# Edits to a minibinder against Arabidopsis mitochondrial acyl carrier protein 2

The target was mitochondrial acyl carrier protein 2 from Arabidopsis thaliana, a member of the family that carries growing fatty acid chains.

Target sequence: SEEVRGSFLDKSEVTDRVLSVVKNFQKVDPSKVTPKANFQNDLGLDSLDSVEVVMALEEEFGFEIPDNEADKIQSIDLAVDFIASHPQAK

Its binding site was mostly helical and strongly acidic, and the binder was a helical minibinder of 88 residues.

Starting binder: DGDKKLRDAFEFMKGTRNLRRKGYALAPVVLDAVEDEKERKEVRELFNNLSNAKWSILVQFALDNEAKYGSASDFADDIVKELKRLSQ

Here is the predicted structure of the unmutated complex.
Amino acid sequence: SEEVRGSFLDKSEVTDRVLSVVKNFQKVDPSKVTPKANFQNDLGLDSLDSVEVVMALEEEFGFEIPDNEADKIQSIDLAVDFIASHPQAK
Amino acid sequence: DGDKKLRDAFEFMKGTRNLRRKGYALAPVVLDAVEDEKERKEVRELFNNLSNAKWSILVQFALDNEAKYGSASDFADDIVKELKRLSQ
Repeated sequence: SEEVRGSFLDKSEVTDRVLSVVKNFQKVDPSKVTPKANFQNDLGLDSLDSVEVVMALEEEFGFEIPDNEADKIQSIDLAVDFIASHPQAK
Repeated sequence: DGDKKLRDAFEFMKGTRNLRRKGYALAPVVLDAVEDEKERKEVRELFNNLSNAKWSILVQFALDNEAKYGSASDFADDIVKELKRLSQ
């Protein structure tokens, strides 16, 4: 479709795509990946792992997340909220 | 000539403005060059506990000294020393 969508992705689409990205990490147990899962506390990811997850999200959605915003993305729901509110996300 | 992995990491670091992506390029080169398993785990923990401000200092230290490094081993030695200094 040649539809020009608004500047924001649908939140349910973002949620599905974020869950998929995180479930595909080798270290991550997919059964623990829930919409509110905390990267460190729930998924066992350390700081370097969390950077890798955020980088994978940048690749999935086609934009770079500024460092100060990336520092705040410590859980799936926070990732979804940020990405869904960002008009550069594709 | 130096280590290809090292040169690739420097090109990646220079190709992004994002500090976290720079660190993601830097850390594996260092960790892969640390042969002792106990030391490698210690170095990984130091990276995990490093603040963003100190990550910025460490990345800039690496970039400022790029011409000095002929191998990943030389790079790792230098970065580990600086990492330990920043962690104290």

On the target, Leu48, Val51, Val54, Met55 and Ala70 provided hydrophobic surface, among the acidic Asp46, Asp49, Glu52, Glu58, Glu64, Asp67 and Asp71. The binder met them mainly with helices 2 and 3. All structures and effects on binding were computational calls from a model's view of the interface, not measurements. Each variant was built on and compared with the template, meaning the best design up to that point.

## 1. R21S+F47W+N52K

In the starting binder, Arg21 lay against target Met55 and formed a salt bridge with Glu58, Phe47 touched target Leu48, and Asn52 hydrogen-bonded to target Asp71. Given these edits, the model expected diminished binding, and the start remained the template. The variant could not be placed reliably. Losing the Arg21 charge pair may have mattered, but that edit was not isolated.

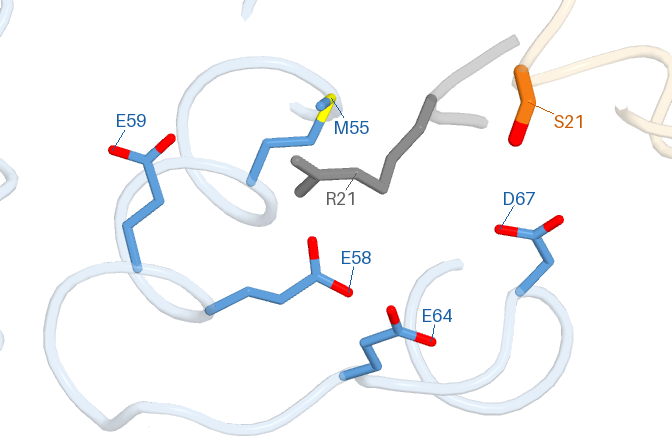
R21S near target Met55, Glu58 and Glu64, with the old side chain gray, the new one orange and target residues blue. Dashes in these pictures mark polar contacts in a single prediction; the text counts only contacts that most of the models share.

## 2. R20A

Binder Arg20, on helix 2, rested on target Val51, Ala70 and Asp71 and paired with the Asp71 carboxylate. Binding was evaluated for R20A, which was predicted to hurt it, so the edit was dropped. No dependable pose emerged. Alanine has neither reach nor charge, which suggested that the position needed one or both.

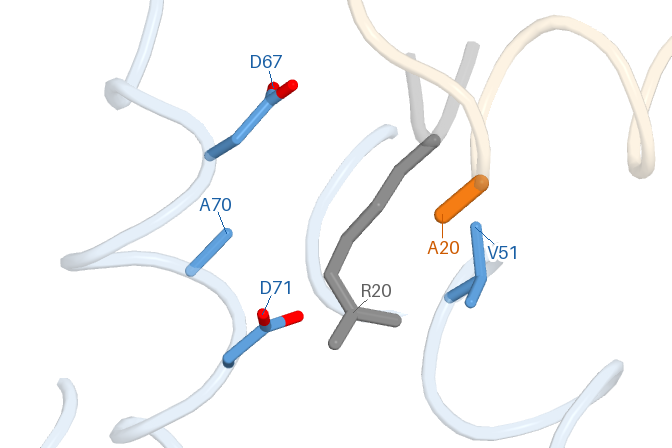
R20A with target Val51, Asp67, Ala70 and Asp71.

## 3. N18R+N48R+N52Y

Binder Asn18 hydrogen-bonded to the backbone of target Ile65, and Asn52 to target Asp71. Binder Asn48 bonded to target Asp46 and the backbone of Ser47 and Leu48. Once edited, the binder was predicted to grip more loosely than the template, which was retained. Its placement was uncertain. A long arginine may have been unable to reproduce the close backbone bonds of Asn48, though any of the edits could have contributed.

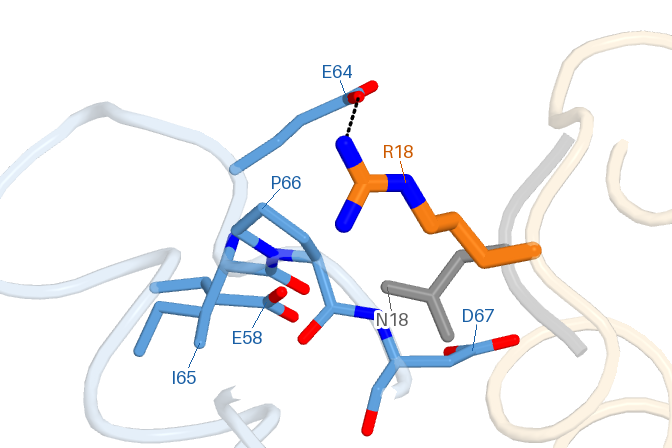
N18R beside target Glu64, Ile65, Pro66 and Asp67.

## 4. F12M+T16K+R44Y

Binder Phe12 grazed target Met55, and Thr16 grazed target Glu64. On helix 3, binder Arg44 formed salt bridges with target Asp46 and Asp49 and leaned on Leu48. In this binder, the edits left predicted binding about the same and were not kept. With no trustworthy pose, contacts could not explain why removing Arg44 carried no evident cost.

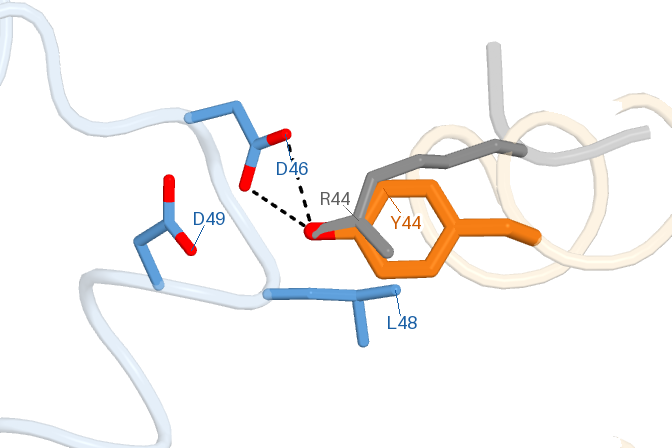
R44Y with target Asp46, Leu48 and Asp49.

## 5. N18D+R20Y+N52D

Binder Asn18 held the backbone of target Ile65, while Arg20 and Asn52 both engaged target Asp71. Given these edits, the model expected weaker binding, and the template stood. The new pose was unreliable. Removing a positive charge and adding carboxylates probably set up repulsion from the acidic site.

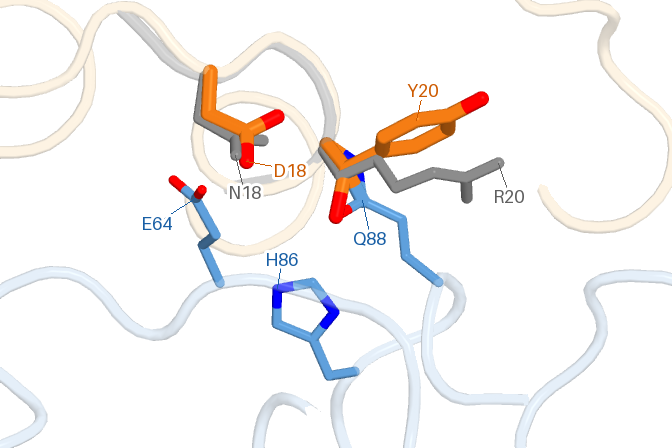
R20Y+N18D with target Glu64, His86 and Gln88, the old binder overlaid on the new pose.

## 6. G2D+R21K

Binder Gly2, in helix 1, had no lasting target contact, whereas Arg21 met target Met55 and Glu58. Binding was evaluated for the pair, which was predicted neither to help nor to hurt, and it was set aside. Lysine preserved the charge at position 21, which may have sufficed, but the pose was too uncertain to tell.

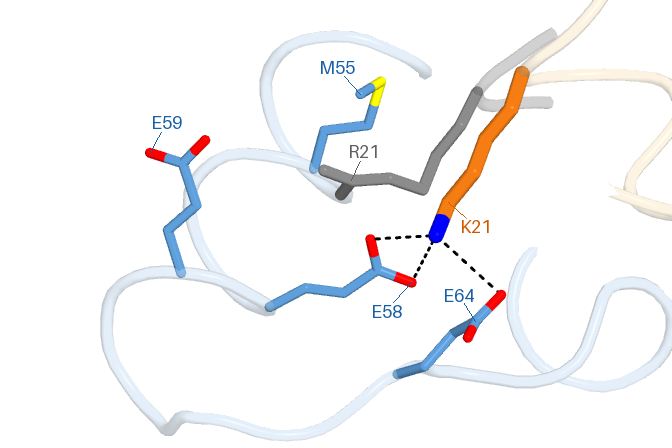
R21K near target Met55, Glu58, Glu59 and Glu64.

## 7. N18S+R20K+Y24H

Binder Asn18, in the loop before helix 2, bonded to target Ile65. Binder Arg20 paired with target Asp71, and Tyr24 lay over target Glu52 and Met55. Once edited, the binder was predicted to grip more tightly, and it became the template.

Ser18 now hydrogen-bonded to target Asp67. Lys20 lay along target Val51, Val54, Asp67 and Ala70, paired with Glu58, and bonded to Asp67 through its backbone. His24 kept the tyrosine's partners. Better anchoring around Asp67 was a plausible cause, although no single edit could be credited.

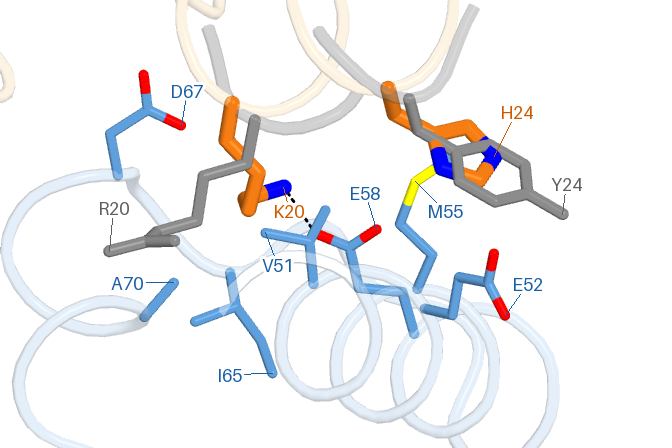
R20K+Y24H among target Val51, Glu52, Met55, Glu58 and Asp67.

## 8. R21K

In the new template, binder Arg21 touched target Met55 and Glu64 and formed salt bridges with Glu58 and Glu64. In this binder, R21K did not appreciably alter predicted binding, so arginine stayed. Lys21 retained Met55 and the salt bridges, while binder Asn48 lost its packing against target Ser47. Either long, positive side chain appeared to serve at position 21.

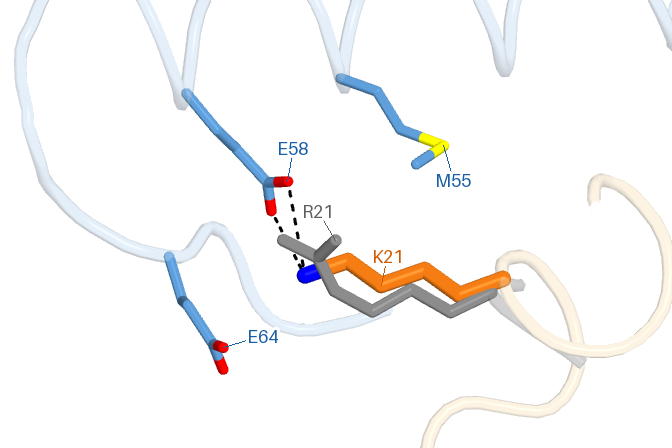
R21K with target Met55, Glu58 and Glu64.

## 9. R7K+R21K+H24Y

Binder Arg7 made no consistent contact, Arg21 engaged target Met55, Glu58 and Glu64, and His24 touched target Glu52 and Met55. Given these edits, the model expected essentially unaltered binding, and none was adopted. Lys21 kept Met55 and Glu58 but not Glu64, and Tyr24 added target Val51. Binder Lys20 reached target Asp71, while Phe47 left target Leu48. These small gains and losses may have cancelled.

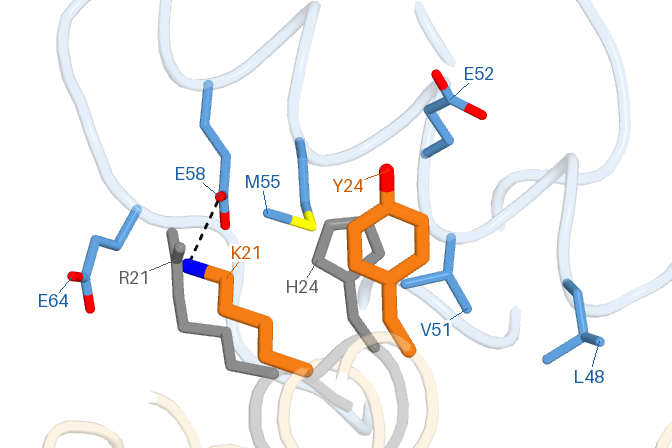
R21K+H24Y near target Val51, Glu52, Met55, Glu58 and Glu64.

## 10. H24Y

Binder His24 sat against target Glu52 and Met55. Binding was evaluated for H24Y alone, which neither helped nor hurt in the prediction, and histidine stayed. Tyr24 again added target Val51. Binder Arg21 gained bonds to target Asp67 and the Ile65 backbone, while Asn48 no longer packed against target Ser47. The two rings seemed interchangeable here, suggesting that the gain in variant 7 owed more to its other edits.

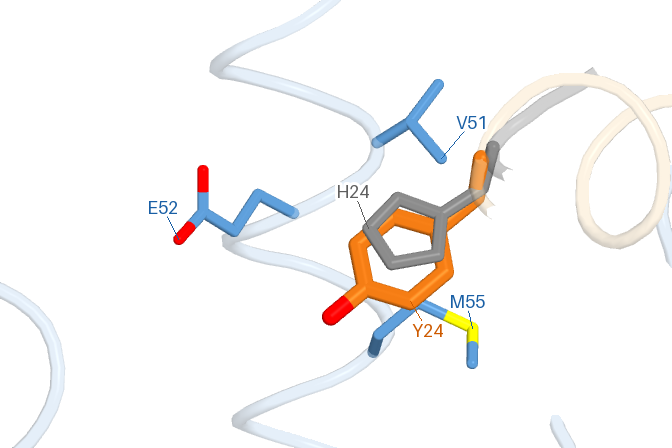
H24Y with target Val51, Glu52 and Met55.

## 11. P28M

Binder Pro28 lay within helix 2 and had no stable contact with the target. Once P28M was made, the binder was predicted to grip far more tightly, and this variant became the template.

Met28 only brushed target Leu48 and Glu52. Binder His24 gained a hydrogen bond to Glu52, while packing was lost between Arg21 and target Glu64 and between Asn48 and target Ser47. These changes seemed too modest to explain so large a gain. Proline lacks the backbone amide hydrogen that helices use, so replacing it probably steadied the main binding helix.

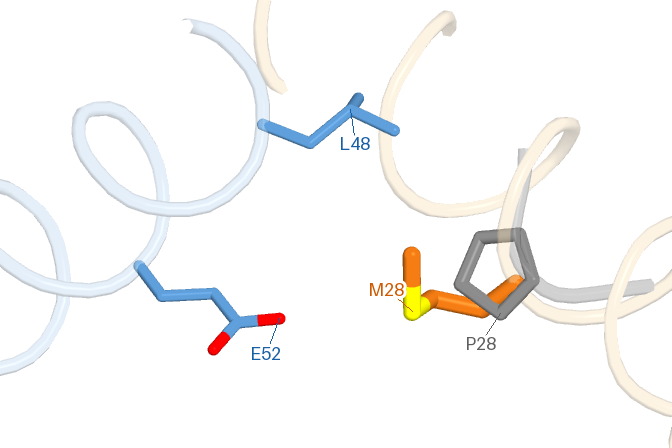
P28M beside target Leu48 and Glu52.

## 12. R21Y+H24F+N48K

Binder Arg21 paired with target Glu58, His24 hydrogen-bonded to target Glu52, and Asn48 bonded to target Asp46, Ser47 and Leu48. In this binder, the edits sharply reduced predicted binding and were discarded. The model found no convincing pose. Tyrosine lacks the charge, phenylalanine the hydrogen-bonding groups and lysine the compact amide, so several polar anchors may have failed together.

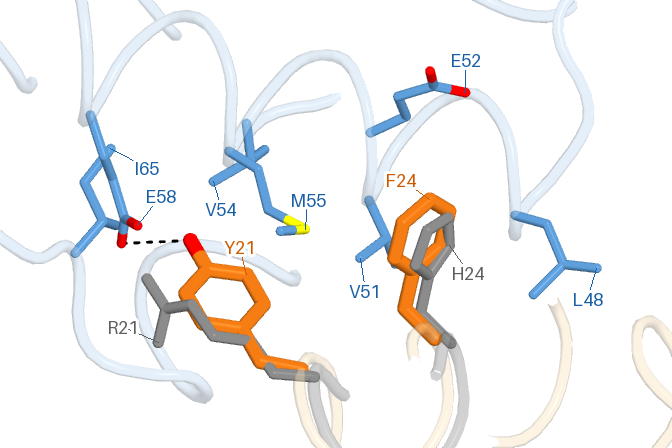
R21Y+H24F among target Val51, Glu52, Met55 and Glu58.

## 13. K20W+H24Y+W55L

In this template, binder Lys20 touched target Asp67 and Ala70 and paired with Asp71. Binder His24 bonded to target Glu52, and Trp55, on helix 4, skimmed target Leu48. Given these edits, the model expected greatly diminished binding, and the template was unchanged.

Trp20 spread over target Val51, Val54, Met55 and Ala70 and hydrogen-bonded to Asp67, but made no salt bridge. Tyr24 packed without bonding to Glu52, and Leu55 made no steady contact. Hydrogen bonds from binder Leu19 to target Asp67 and from Asn48 to target Ser47 also disappeared. Extra hydrophobic contact apparently could not repay the polar losses.

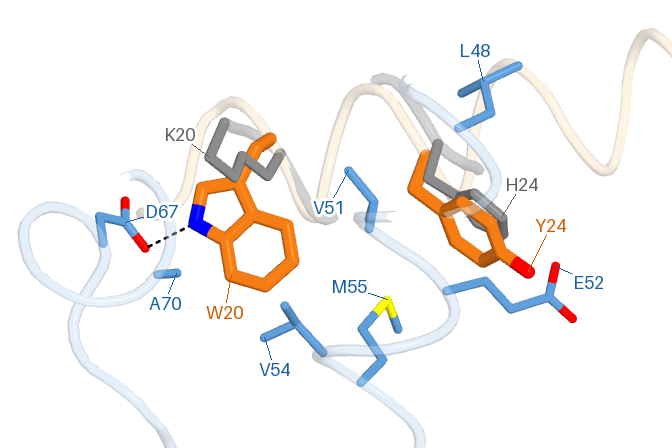
K20W+H24Y with target Val51, Glu52, Val54, Met55, Asp67 and Ala70.

## 14. L31I+R44K

Binder Leu31 lightly touched target Leu48, and Arg44 bridged target Asp46 and Asp49 while resting on Leu48. Binding was evaluated for the pair, which was predicted to hurt it severely, and neither edit was kept.

Ile31 remained marginal. Lys44 held Asp46, lost Asp49 and Leu48, and sat near the like charge of target Lys27. Binder Asn48 gained packing against target Ser47 and Leu48. The likelier cause was R44K, since a lysine amine spans neighboring carboxylates less readily than arginine's broad guanidinium and here risked repulsion too.

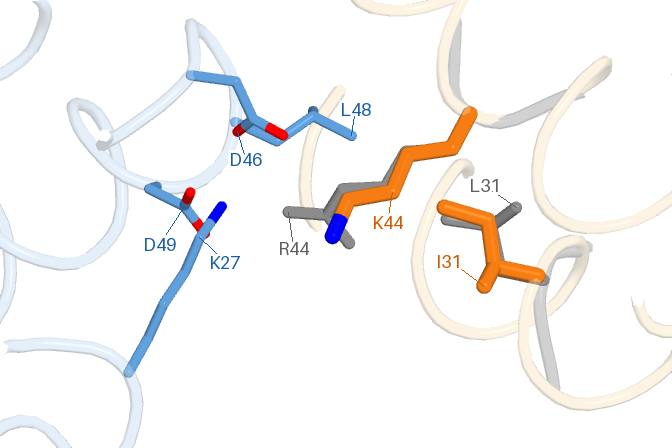
R44K+L31I near target Lys27, Asp46, Leu48 and Asp49.

## 15. H24N+R44V+N48R

Binder His24 engaged target Val51 and Glu52, while Arg44 and Asn48 held the target stretch from Asp46 to Asp49. Once edited, the binder was predicted to grip far more loosely than the template, which stayed in place. No reliable pose was obtained. Replacing Arg44 and Asn48 together may have released helix 3, though H24N could also have contributed.

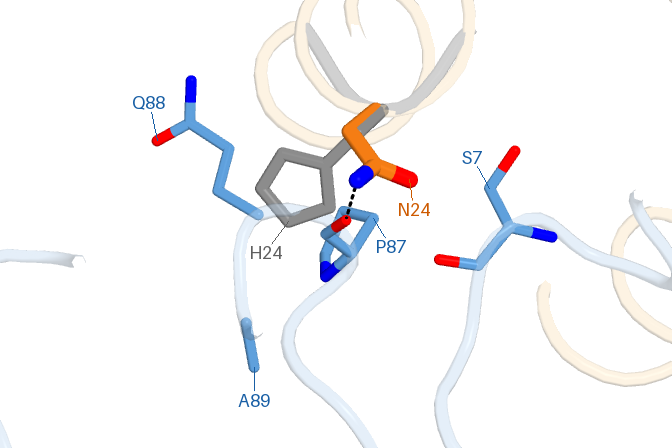
H24N with target Ser7, Pro87, Gln88 and Ala89, the old binder superposed on the new pose.

## 16. L19S+K20R

Binder Leu19 and Lys20 both bonded to target Asp67 through their backbones, and Lys20 paired with target Asp71. In this binder, the edits slightly boosted predicted binding and were carried into the template.

Ser19 and Arg20 kept the backbone bonds. Arg20 lay on target Val51 and Ala70, formed salt bridges with Glu58 and Asp67 in place of Asp71, and bonded to the Ile65 backbone. That wider network may explain the small gain, although K20R was not tested alone.

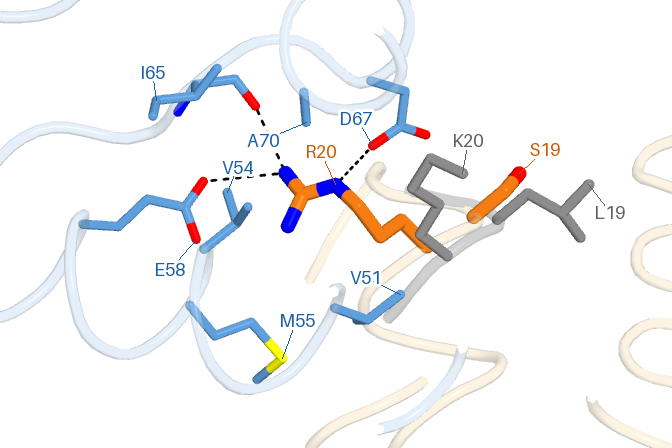
K20R+L19S among target Val51, Glu58, Ile65, Asp67 and Ala70.

## 17. S19H+H24M

The backbone of binder Ser19 bonded to target Asp67. Binder His24 touched target Val51, Glu52 and Met55 and hydrogen-bonded to Glu52. Given these edits, the model expected diminished binding, so they were dropped.

His19 kept the backbone bond, and Met24 added target Leu48 but lost the Glu52 hydrogen bond. Binder Arg20 shifted its packing from target Val51 to Asp67, Thr16 bonded to target Glu64, and Trp55 settled against target Leu48. The lost hydrogen bond may have outweighed these gains. It had not yet formed when tyrosine proved neutral in variant 10.

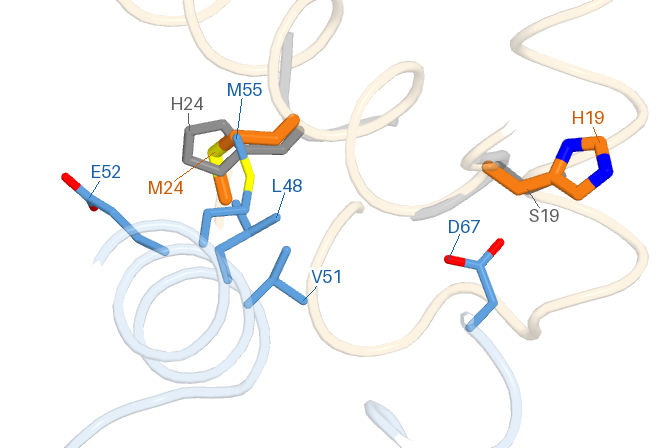
H24M+S19H with target Leu48, Val51, Glu52, Met55 and Asp67.

## 18. S19E+R44K

Binder Ser19 met target Asp67 through its backbone, and Arg44 paired with target Asp46 and Asp49. Binding was evaluated for these edits, which were predicted to hurt it greatly, and the template was retained.

Glu19 kept the backbone bond. Lys44 held Asp46 and Leu48 but again lost Asp49 and approached target Lys27. New hydrogen bonds joined binder Ser18 to target Glu64 and Asn48 to target Ser47. The resemblance to variant 14 pointed to R44K, though a glutamate near Asp67 may have added repulsion.

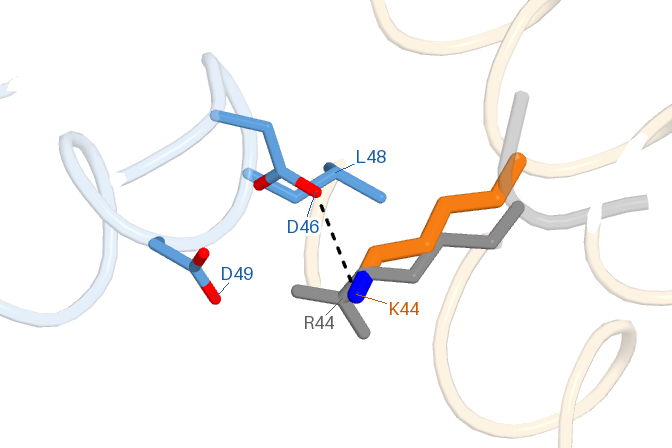
R44K beside target Asp46, Leu48 and Asp49.

## The final design and what the target favored

Variant 16 was the best overall, with predicted binding far better than the start's and a confidently modelled interface. It differed from the start by N18S+L19S+Y24H+P28M, position 20 having returned to arginine.

Final binder: DGDKKLRDAFEFMKGTRSSRRKGHALAMVVLDAVEDEKERKEVRELFNNLSNAKWSILVQFALDNEAKYGSASDFADDIVKELKRLSQ

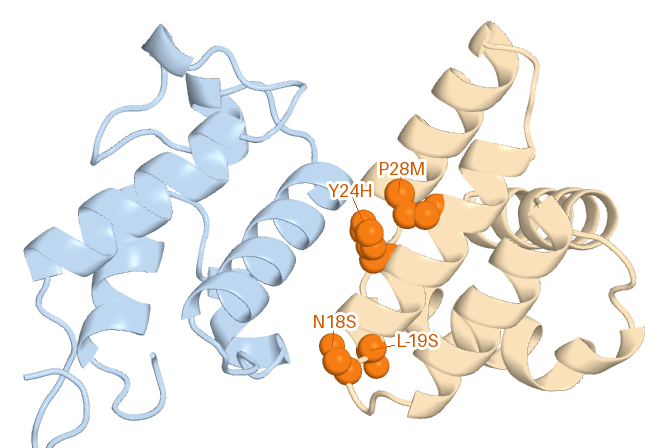
The final complex, with the target pale blue, the binder pale orange and side chains that differ from the start as orange spheres.

The predictions favored long, positive side chains at binder positions 20 and 21, able to lie across target Val51, Met55 and Ala70 and reach the nearby carboxylates. Arginine and lysine both served. The best design also had serine at 18 and the backbone of 19 and 20 bonded to target Asp67, with histidine at 24 bonded to target Glu52. Methionine in place of the helical proline at 28 gave the clearest gain from a single edit.

On helix 3, the predictions favored Arg44 spanning target Asp46 and Asp49, and Asn48 bonded to the adjacent target backbone. Binder Phe47, with Ala27 from helix 2, supplied hydrophobic cover for target Leu48. Arg44 was replaced without evident cost only once, by tyrosine in an early variant with an uncertain pose.

The predictions disfavored alanine at 20 and proline at 28. On the weaker evidence of combined edits, they also argued against lysine at 44, long basic residues at 48, added acids facing the site, and trading salt bridges or hydrogen bonds on helix 2 for hydrophobic bulk.